# Tuning an antibody against bacterial ribosomal protein uL24

The target is the bacterial large ribosomal subunit protein uL24: MRVKKGDTVVVIAGKDKGKKGSVVKVFPKANRVLVEGVNVITKHQKPSAMNPQGGIINKEAPVHISNVMPLDPETGKGTRVRTEMKDGKKVRVAVKSGKEI

The starting antibody Fv, with its heavy (H:) and light (L:) chains each numbered sequentially: VH: DVQLQESGPSLVKPSQTLSLTCSVTGDSSRLGGLSWIRKFPGNRLEYMGYVSSSGSTNYNPSLKSRISITRDTSKNQYYLDLNSVTTEDTATYYCANGLFEYWGQGTLVTVSA VL: DIVLTQSPATLSVTPGNSVSLSCRASQSVQYDLHWYQQKSHESPRLLIKFTSSRNSGIPSRFSGSGSGTDFTLSINSVETEDFGMYFCQQVRNKPYTFGGGTKLEIK

Modelled complex:
Amino acid sequence: MRVKKGDTVVVIAGKDKGKKGSVVKVFPKANRVLVEGVNVITKHQKPSAMNPQGGIINKEAPVHISNVMPLDPETGKGTRVRTEMKDGKKVRVAVKSGKEI
Amino acid sequence: DVQLQESGPSLVKPSQTLSLTCSVTGDSSRLGGLSWIRKFPGNRLEYMGYVSSSGSTNYNPSLKSRISITRDTSKNQYYLDLNSVTTEDTATYYCANGLFEYWGQGTLVTVSA
Amino acid sequence: DIVLTQSPATLSVTPGNSVSLSCRASQSVQYDLHWYQQKSHESPRLLIKFTSSRNSGIPSRFSGSGSGTDFTLSINSVETEDFGMYFCQQVRNKPYTFGGGTKLEIK
């Protein structure tokens, strides 16, 4: 996938457009990613053993990979990526800077 | 990991050129360009400018006529030249990568007659 | 230039208590705001990038929030190693600018 766990990405569409965050989890089969601070939803949690009072919680929900771009490590802006060979291994690089992501 | 270290004179006279070097060791593949930042007495930080991995520069307009940031990729060194200094240029000078994740330890430069 | 105004200038706290530091921008920087800690005789340490993303190795007691012009750094259960200066930085428009800092000190 063009986005991996640990990448910093920017949201390019939707209500969170412009937000940047680290990819916490990738869901390859669904083409979705969980990004820290992105697509936060409000959930009403009923009382339970782990949260006896219940209440309102916020948590991230996955977003489709088409709504994010990796950040260029040089500029901090969203970038397209290309694959290059480095020491016999494929690496992802930012198109404009050429720096490995 | 990458490590950054500033070096150069600690004392410069007014009207001279302040010249500093940032030496890079470790894995520079994630450096992403190099910036210079300075901290004045009284805790005011100023972004001075940077040089990209391709050699392109961007300078703070307040310094544009006096500043030059260059590099020598064969030595993994980056350079700051600040011309025509005054006592107002007394500061601690830092180098940092383009995303500000790695910083040098800083070097104090005093401009005094 | 975008002016960042940090408040308060000094914040005294007993270890174990929680604090919030404010940074306000003169115009919107969207989410492009970083937070740094700087202790005496040390270089700045990047804590939070892009408003809310902790830098590698930063303890979870540090968190950031906000957008546009109003930003907050929160430190839950302050520890003795947390005392020092805190700066915000906008990275939206060049030249990038820093706030004037908040000094966090022991009460």

All the structures and outcomes here are computed predictions, and none comes from an experiment.

## Trial 1: L:Y31W and L:S53H

With L:Y31W and L:S53H applied to the starting design, our first baseline, predicted affinity decreases sharply. In the baseline, L:Y31 in CDR-L1 lies against target G18 and K19, while L:S53 in CDR-L2 hydrogen-bonds to target S22.

The variant cannot be placed reliably on the target, so there are no new contacts to compare. Both replacements are larger and could crowd a close fit, but the loss cannot be assigned to either one. Neither is kept.

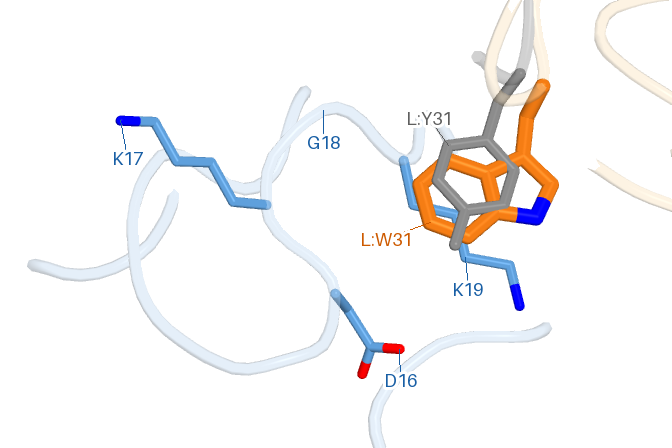
L:Y31W beside target D16, K17, G18 and K19, with the old side chain in gray, the new one in orange and the target's residues in blue. Here and below, any dashes link polar atoms that lie close in one sampled model; the text goes by what most predictions agree on, which may be fewer bonds.

## Trial 2: H:S29W

H:S29W is predicted to bind worse than the baseline. The original serine in CDR-H1 only grazes target K86, K99 and E100, whereas the tryptophan rests against E100.

A new contact is not necessarily a useful one. This patch is made of charged side chains that like to stay in water, and a large indole ring may shield them while offering little in return. The serine stays.

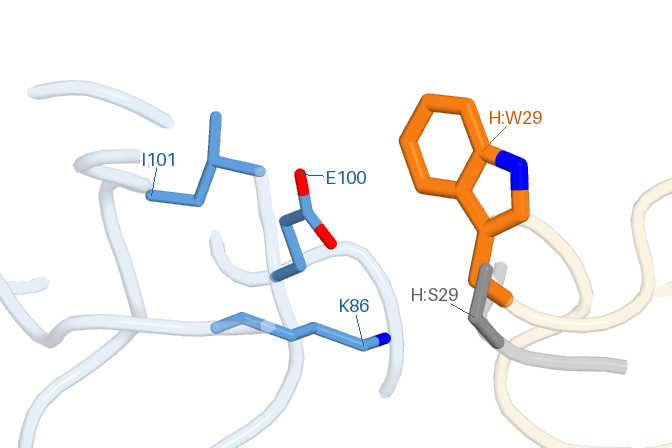
H:S29W with target K86, E100 and I101.

## Trial 3: L:Y31H and L:F50L

The modelled interface deteriorates badly when L:Y31H is combined with L:F50L. In the baseline, L:F50 in CDR-L2 sits against target T8, K20 and L71, all on strands, and L:Y31 covers neighbouring G18 and K19.

No trustworthy pose emerges for the variant. Six-membered aromatic rings pack well against the hydrocarbon part of a lysine, and this pair trades them for a smaller polar ring and a branched aliphatic group. Lost packing is a reasonable guess, though either mutation could be responsible. Both are dropped.

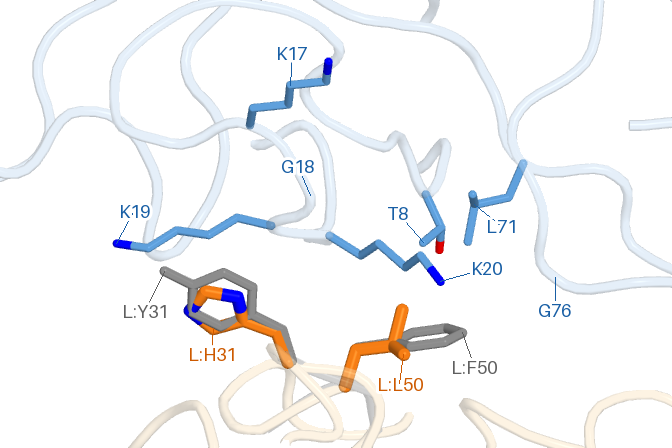
L:F50L and L:Y31H laid onto the baseline's pose, with target T8, K17, G18, K19, K20, L71 and G76.

## Trial 4: H:S29E

H:S29E leaves predicted affinity essentially unchanged. Where the serine brushes target K86, K99 and E100, the glutamate brings a negative charge close to that of E100.

Like charges repel, but a flexible side chain at the rim can be screened by water, and the nearby lysines may offset the cost. Taken with trial 2, this suggests that the position minds bulk more than charge. The baseline keeps its serine.

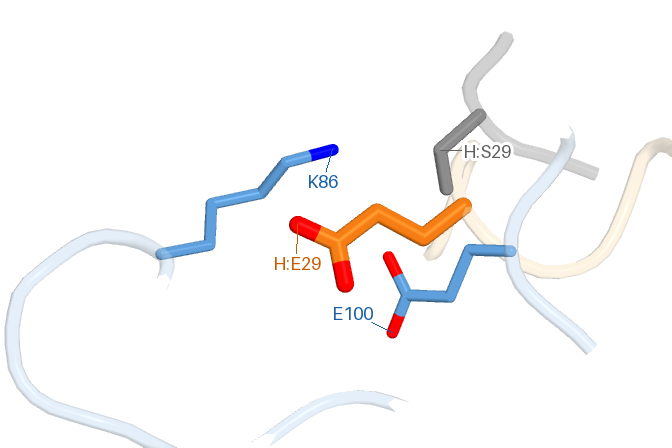
H:S29E with target K86 and E100.

## Trial 5: H:G33N

The H:G33N variant is expected to bind about as well as the baseline. The glycine in CDR-H1 makes only marginal contact with target E74. Asparagine packs against that loop residue and hydrogen-bonds to its backbone, and elsewhere L:K49 gains a hydrogen bond to target S22.

The added bonds bring no net benefit, perhaps because polar groups must give up their bonds to water in order to form them. The mutation is not carried forward.

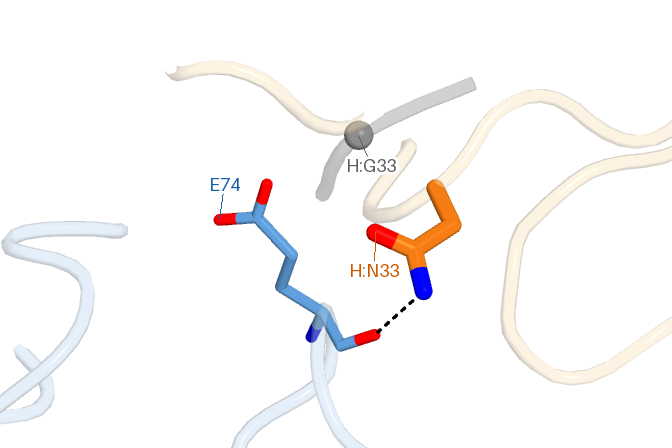
H:G33N with target E74.

## Trial 6: L:S52E

L:S52E is expected to make a weaker binder. The serine in CDR-L2 sits just within reach of target E36. Its replacement packs against target G37, and L:K49 picks up a hydrogen bond to target T8.

Those contacts do not explain the decline by themselves. One possibility is that a carboxylate is unwelcome so near the acidic E36, with no salt bridge to compensate. The baseline is unchanged.

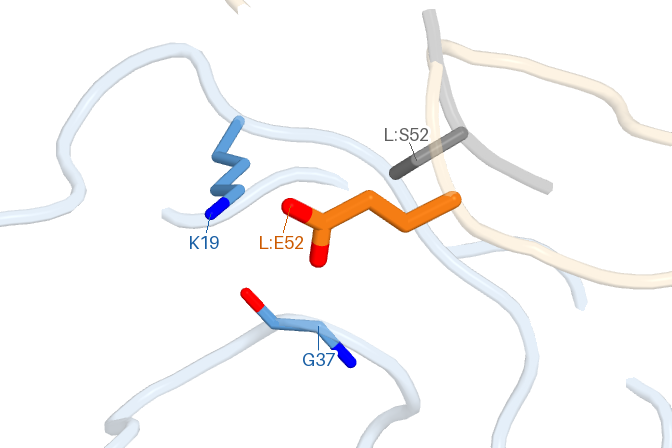
L:S52E with target K19 and G37.

## Trial 7: L:Y31F and L:D32R

Together, L:Y31F and L:D32R cause a large decrease in predicted affinity. In the baseline, L:D32 in CDR-L1 forms a salt bridge with target K20, right beside the patch where L:Y31 meets G18 and K19.

The variant has no dependable pose. Arginine would replace an attractive charge pair with two positive charges, which makes it the natural suspect. However, the tyrosine loses its hydroxyl in the same step, and this trial cannot separate the effects. Both original residues remain.

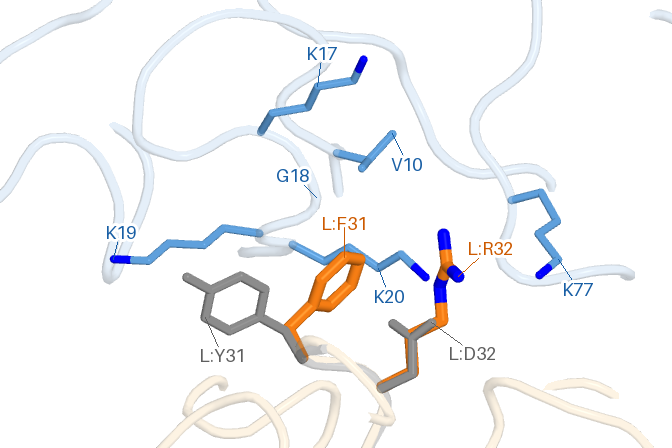
L:Y31F and L:D32R laid onto the baseline's pose, with target V10, K17, G18, K19, K20 and K77.

## Trial 8: H:G32R and L:Y31Q

A design carrying H:G32R and L:Y31Q is predicted to bind far worse. H:G32 in CDR-H1 lies at the fringe of target P73, E74 and K99, and L:Y31 provides the ring against G18 and K19.

Again the binder's placement is too uncertain to read contacts from. Arginine may not fit where glycine sits, and glutamine lacks the tyrosine's flat aromatic face. Every variant that alters L:Y31 has so far fared very poorly, but each has a second mutation, so the case for tyrosine is circumstantial. The pair is discarded.

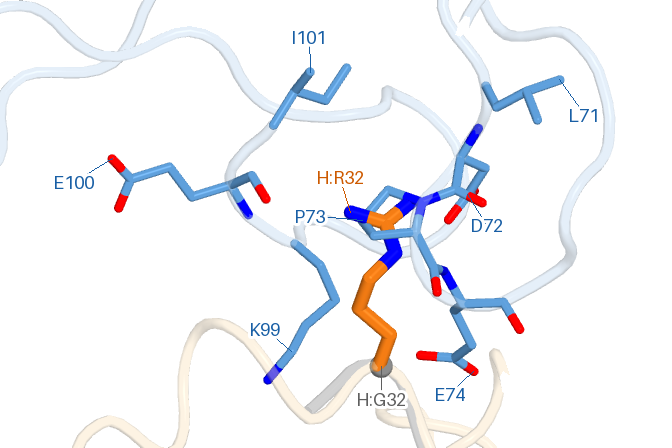
H:G32R laid onto the baseline's pose, with target L71, D72, P73, E74, K99, E100 and I101.

## Trial 9: H:Y50F

Predicted affinity holds steady with H:Y50F. This CDR-H2 position has only a glancing contact with target E74, whether it carries tyrosine or phenylalanine.

The mutation removes just a hydroxyl, and in this baseline that group has no steady hydrogen bond to the target, so there seems to be little to lose. The tyrosine is retained.

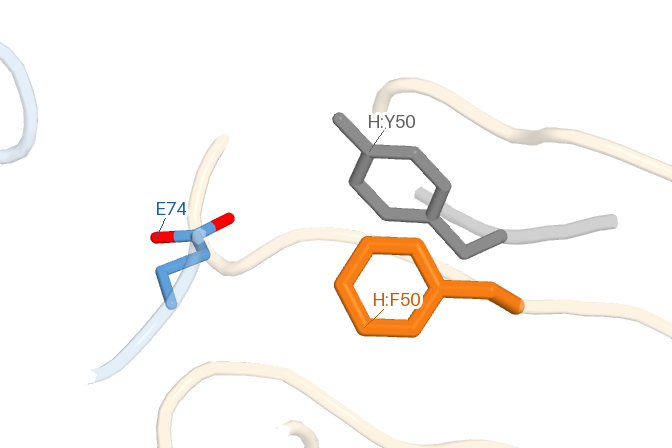
H:Y50F with target E74.

## Trial 10: H:L34F

With H:L34F, the modelled interface improves. Neither leucine nor phenylalanine at this CDR-H1 position makes lasting contact with the target, and the gains appear at other residues. H:R30 forms a salt bridge with target E100, H:L31 makes a backbone hydrogen bond to target K99, and H:Y50 now hydrogen-bonds to target E74.

The effect is probably indirect. A larger ring may pack differently within the antibody and settle CDR-H1 into a shape that better matches the target's loops. H:L34F becomes part of the baseline.

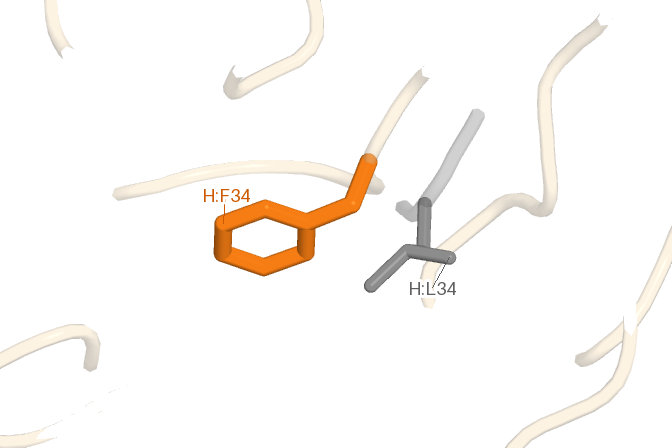
H:L34F, with no target residue close enough to be drawn.

## Trial 11: H:G98S and L:F50Y

Predicted affinity increases when H:G98S and L:F50Y are added to the new baseline. The glycine in CDR-H3 has no consistent target contact, while the serine hydrogen-bonds to the backbone of target P73 and E74. L:Y50 packs against target T8, K20 and L71, as the phenylalanine does. Meanwhile, H:Y50 loses a hydrogen bond to the backbone of E74.

Serine is small enough to approach a loop's exposed backbone, and tyrosine preserves the ring while adding a polar tip. Either or both could account for the gain, and both are carried forward.

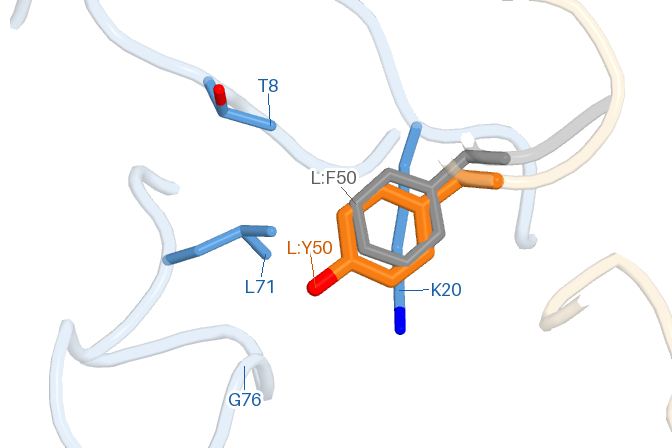
L:F50Y with target T8, K20, L71 and G76.

## Trial 12: H:R30K

H:R30K is predicted to bind worse than the baseline. The arginine in CDR-H1 forms a salt bridge with target E100 and packs against both E100 and I101. Lysine keeps the salt bridge and the packing on E100, but no longer lies against I101.

Charge alone is apparently not enough here. Arginine's longer reach and broad, flat guanidinium group probably cover the end of the target chain more fully, and it stays in the baseline.

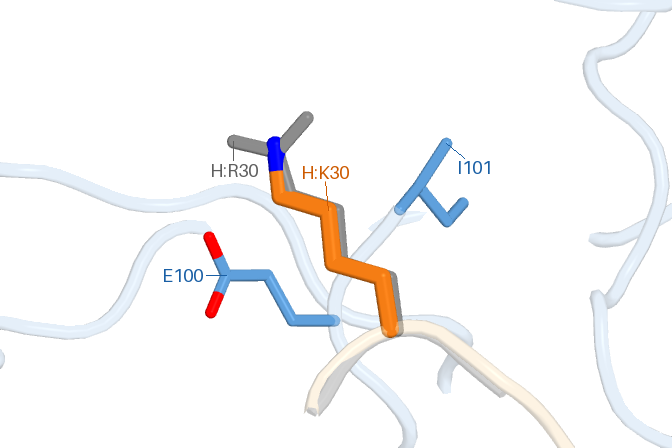
H:R30K with target E100 and I101.

## Trial 13: L:K94E

The L:K94E variant is expected to be a stronger binder. This CDR-L3 position has no persistent contact with the target before or after the mutation, so direct contacts cannot explain the result.

Longer-range electrostatics might. The target is rich in lysine, and replacing a positive charge with a negative one could make the antibody a better overall match. That would not be a general rule, since glutamate brings no benefit at H:S29 and a loss at L:S52. L:K94E joins the baseline.

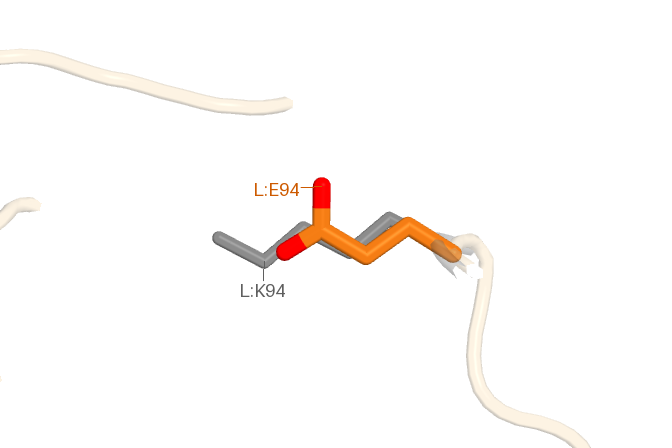
L:K94E, with no target residue close enough to be drawn.

## Trial 14: L:Y50F

Restoring the original residue with L:Y50F decreases predicted affinity. The tyrosine contacts target T8, K20 and L71, while the phenylalanine now reaches only K20 and L71.

This isolates one half of trial 11 and shows that the predictions prefer tyrosine in the current baseline, though it leaves the separate contribution of H:G98S unknown. The hydroxyl may help seat the ring against T8, even without an evident hydrogen bond. L:Y50 is kept.

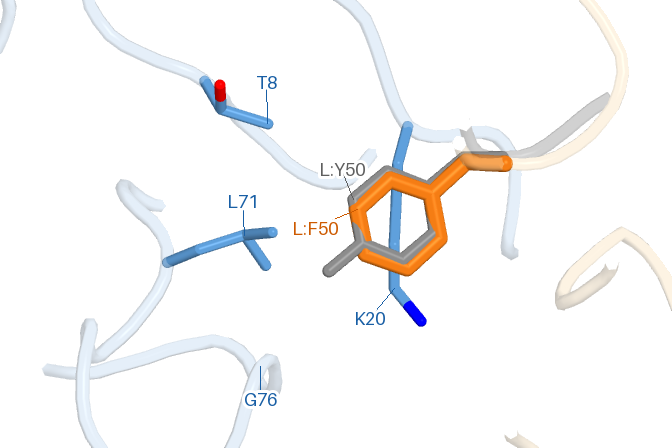
L:Y50F with target T8, K20, L71 and G76.

## Trial 15: L:D32L

L:D32L makes the modelled interface deteriorate severely. The aspartate forms the salt bridge to target K20, and with leucine in its place the complex has no reliable pose.

Leucine is branched like aspartate and not much larger, but it offers the lysine no charge to pair with. Because this is a single mutation, it points directly to the importance of L:D32. It also fits trial 7, where arginine takes away the same negative charge. The aspartate stays.

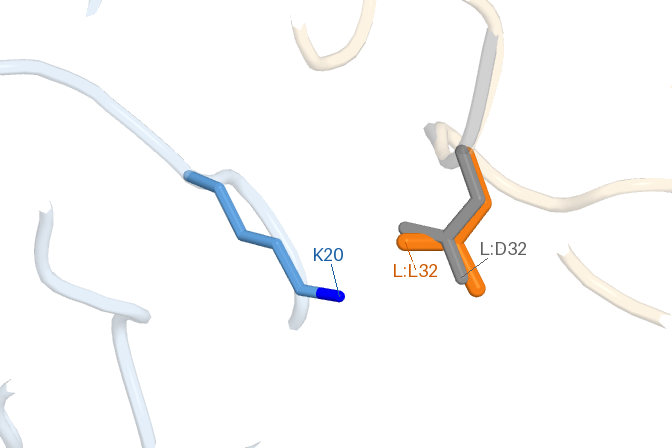
L:D32L laid onto the baseline's pose, with target K20.

## The best design and what uL24 wants from a binder

The best design is the baseline reached in trial 13, carrying H:L34F, H:G98S, L:F50Y and L:K94E. It is predicted to bind far better than the starting antibody, although its modelled interface is only moderately confident.

Its sequence is: VH: DVQLQESGPSLVKPSQTLSLTCSVTGDSSRLGGFSWIRKFPGNRLEYMGYVSSSGSTNYNPSLKSRISITRDTSKNQYYLDLNSVTTEDTATYYCANSLFEYWGQGTLVTVSA VL: DIVLTQSPATLSVTPGNSVSLSCRASQSVQYDLHWYQQKSHESPRLLIKYTSSRNSGIPSRFSGSGSGTDFTLSINSVETEDFGMYFCQQVRNEPYTFGGGTKLEIK

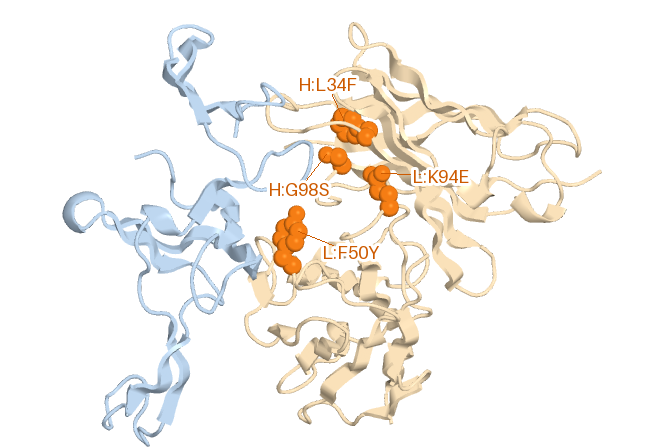
The whole final complex, with the target in pale blue, the binder in pale orange and the side chains that differ from the start as orange spheres.

On the light chain, the predictions favor a negative charge and aromatic rings around target K20. L:D32 supplies the salt bridge, and L:Y50 covers T8, K20 and L71, with tyrosine preferred to phenylalanine. L:Y31 against target G18 and K19 also looks worth preserving, though it is never tested alone. Nearby, L:S53 hydrogen-bonds to target S22 and L:R54 pairs with target E36.

On the heavy chain, they favor hydrogen-bonding partners for the target's P73–E74 loop. These come from H:S53, H:S98, H:Y50 and the backbone of H:G33, with H:L99 packing against the proline. At the target's C-terminal end, the backbone of H:L31 bonds to K99, and arginine is preferred to lysine at H:R30, where it engages both E100 and I101. Away from direct contact, H:F34 and L:E94 are both favored, possibly through loop shape and overall charge respectively.

Above all, the predictions argue against removing the negative charge that faces target K20. They also disfavor a bulky ring at H:S29 and a glutamate at L:S52, and both cases show that adding a contact is no guarantee of a better modelled interface.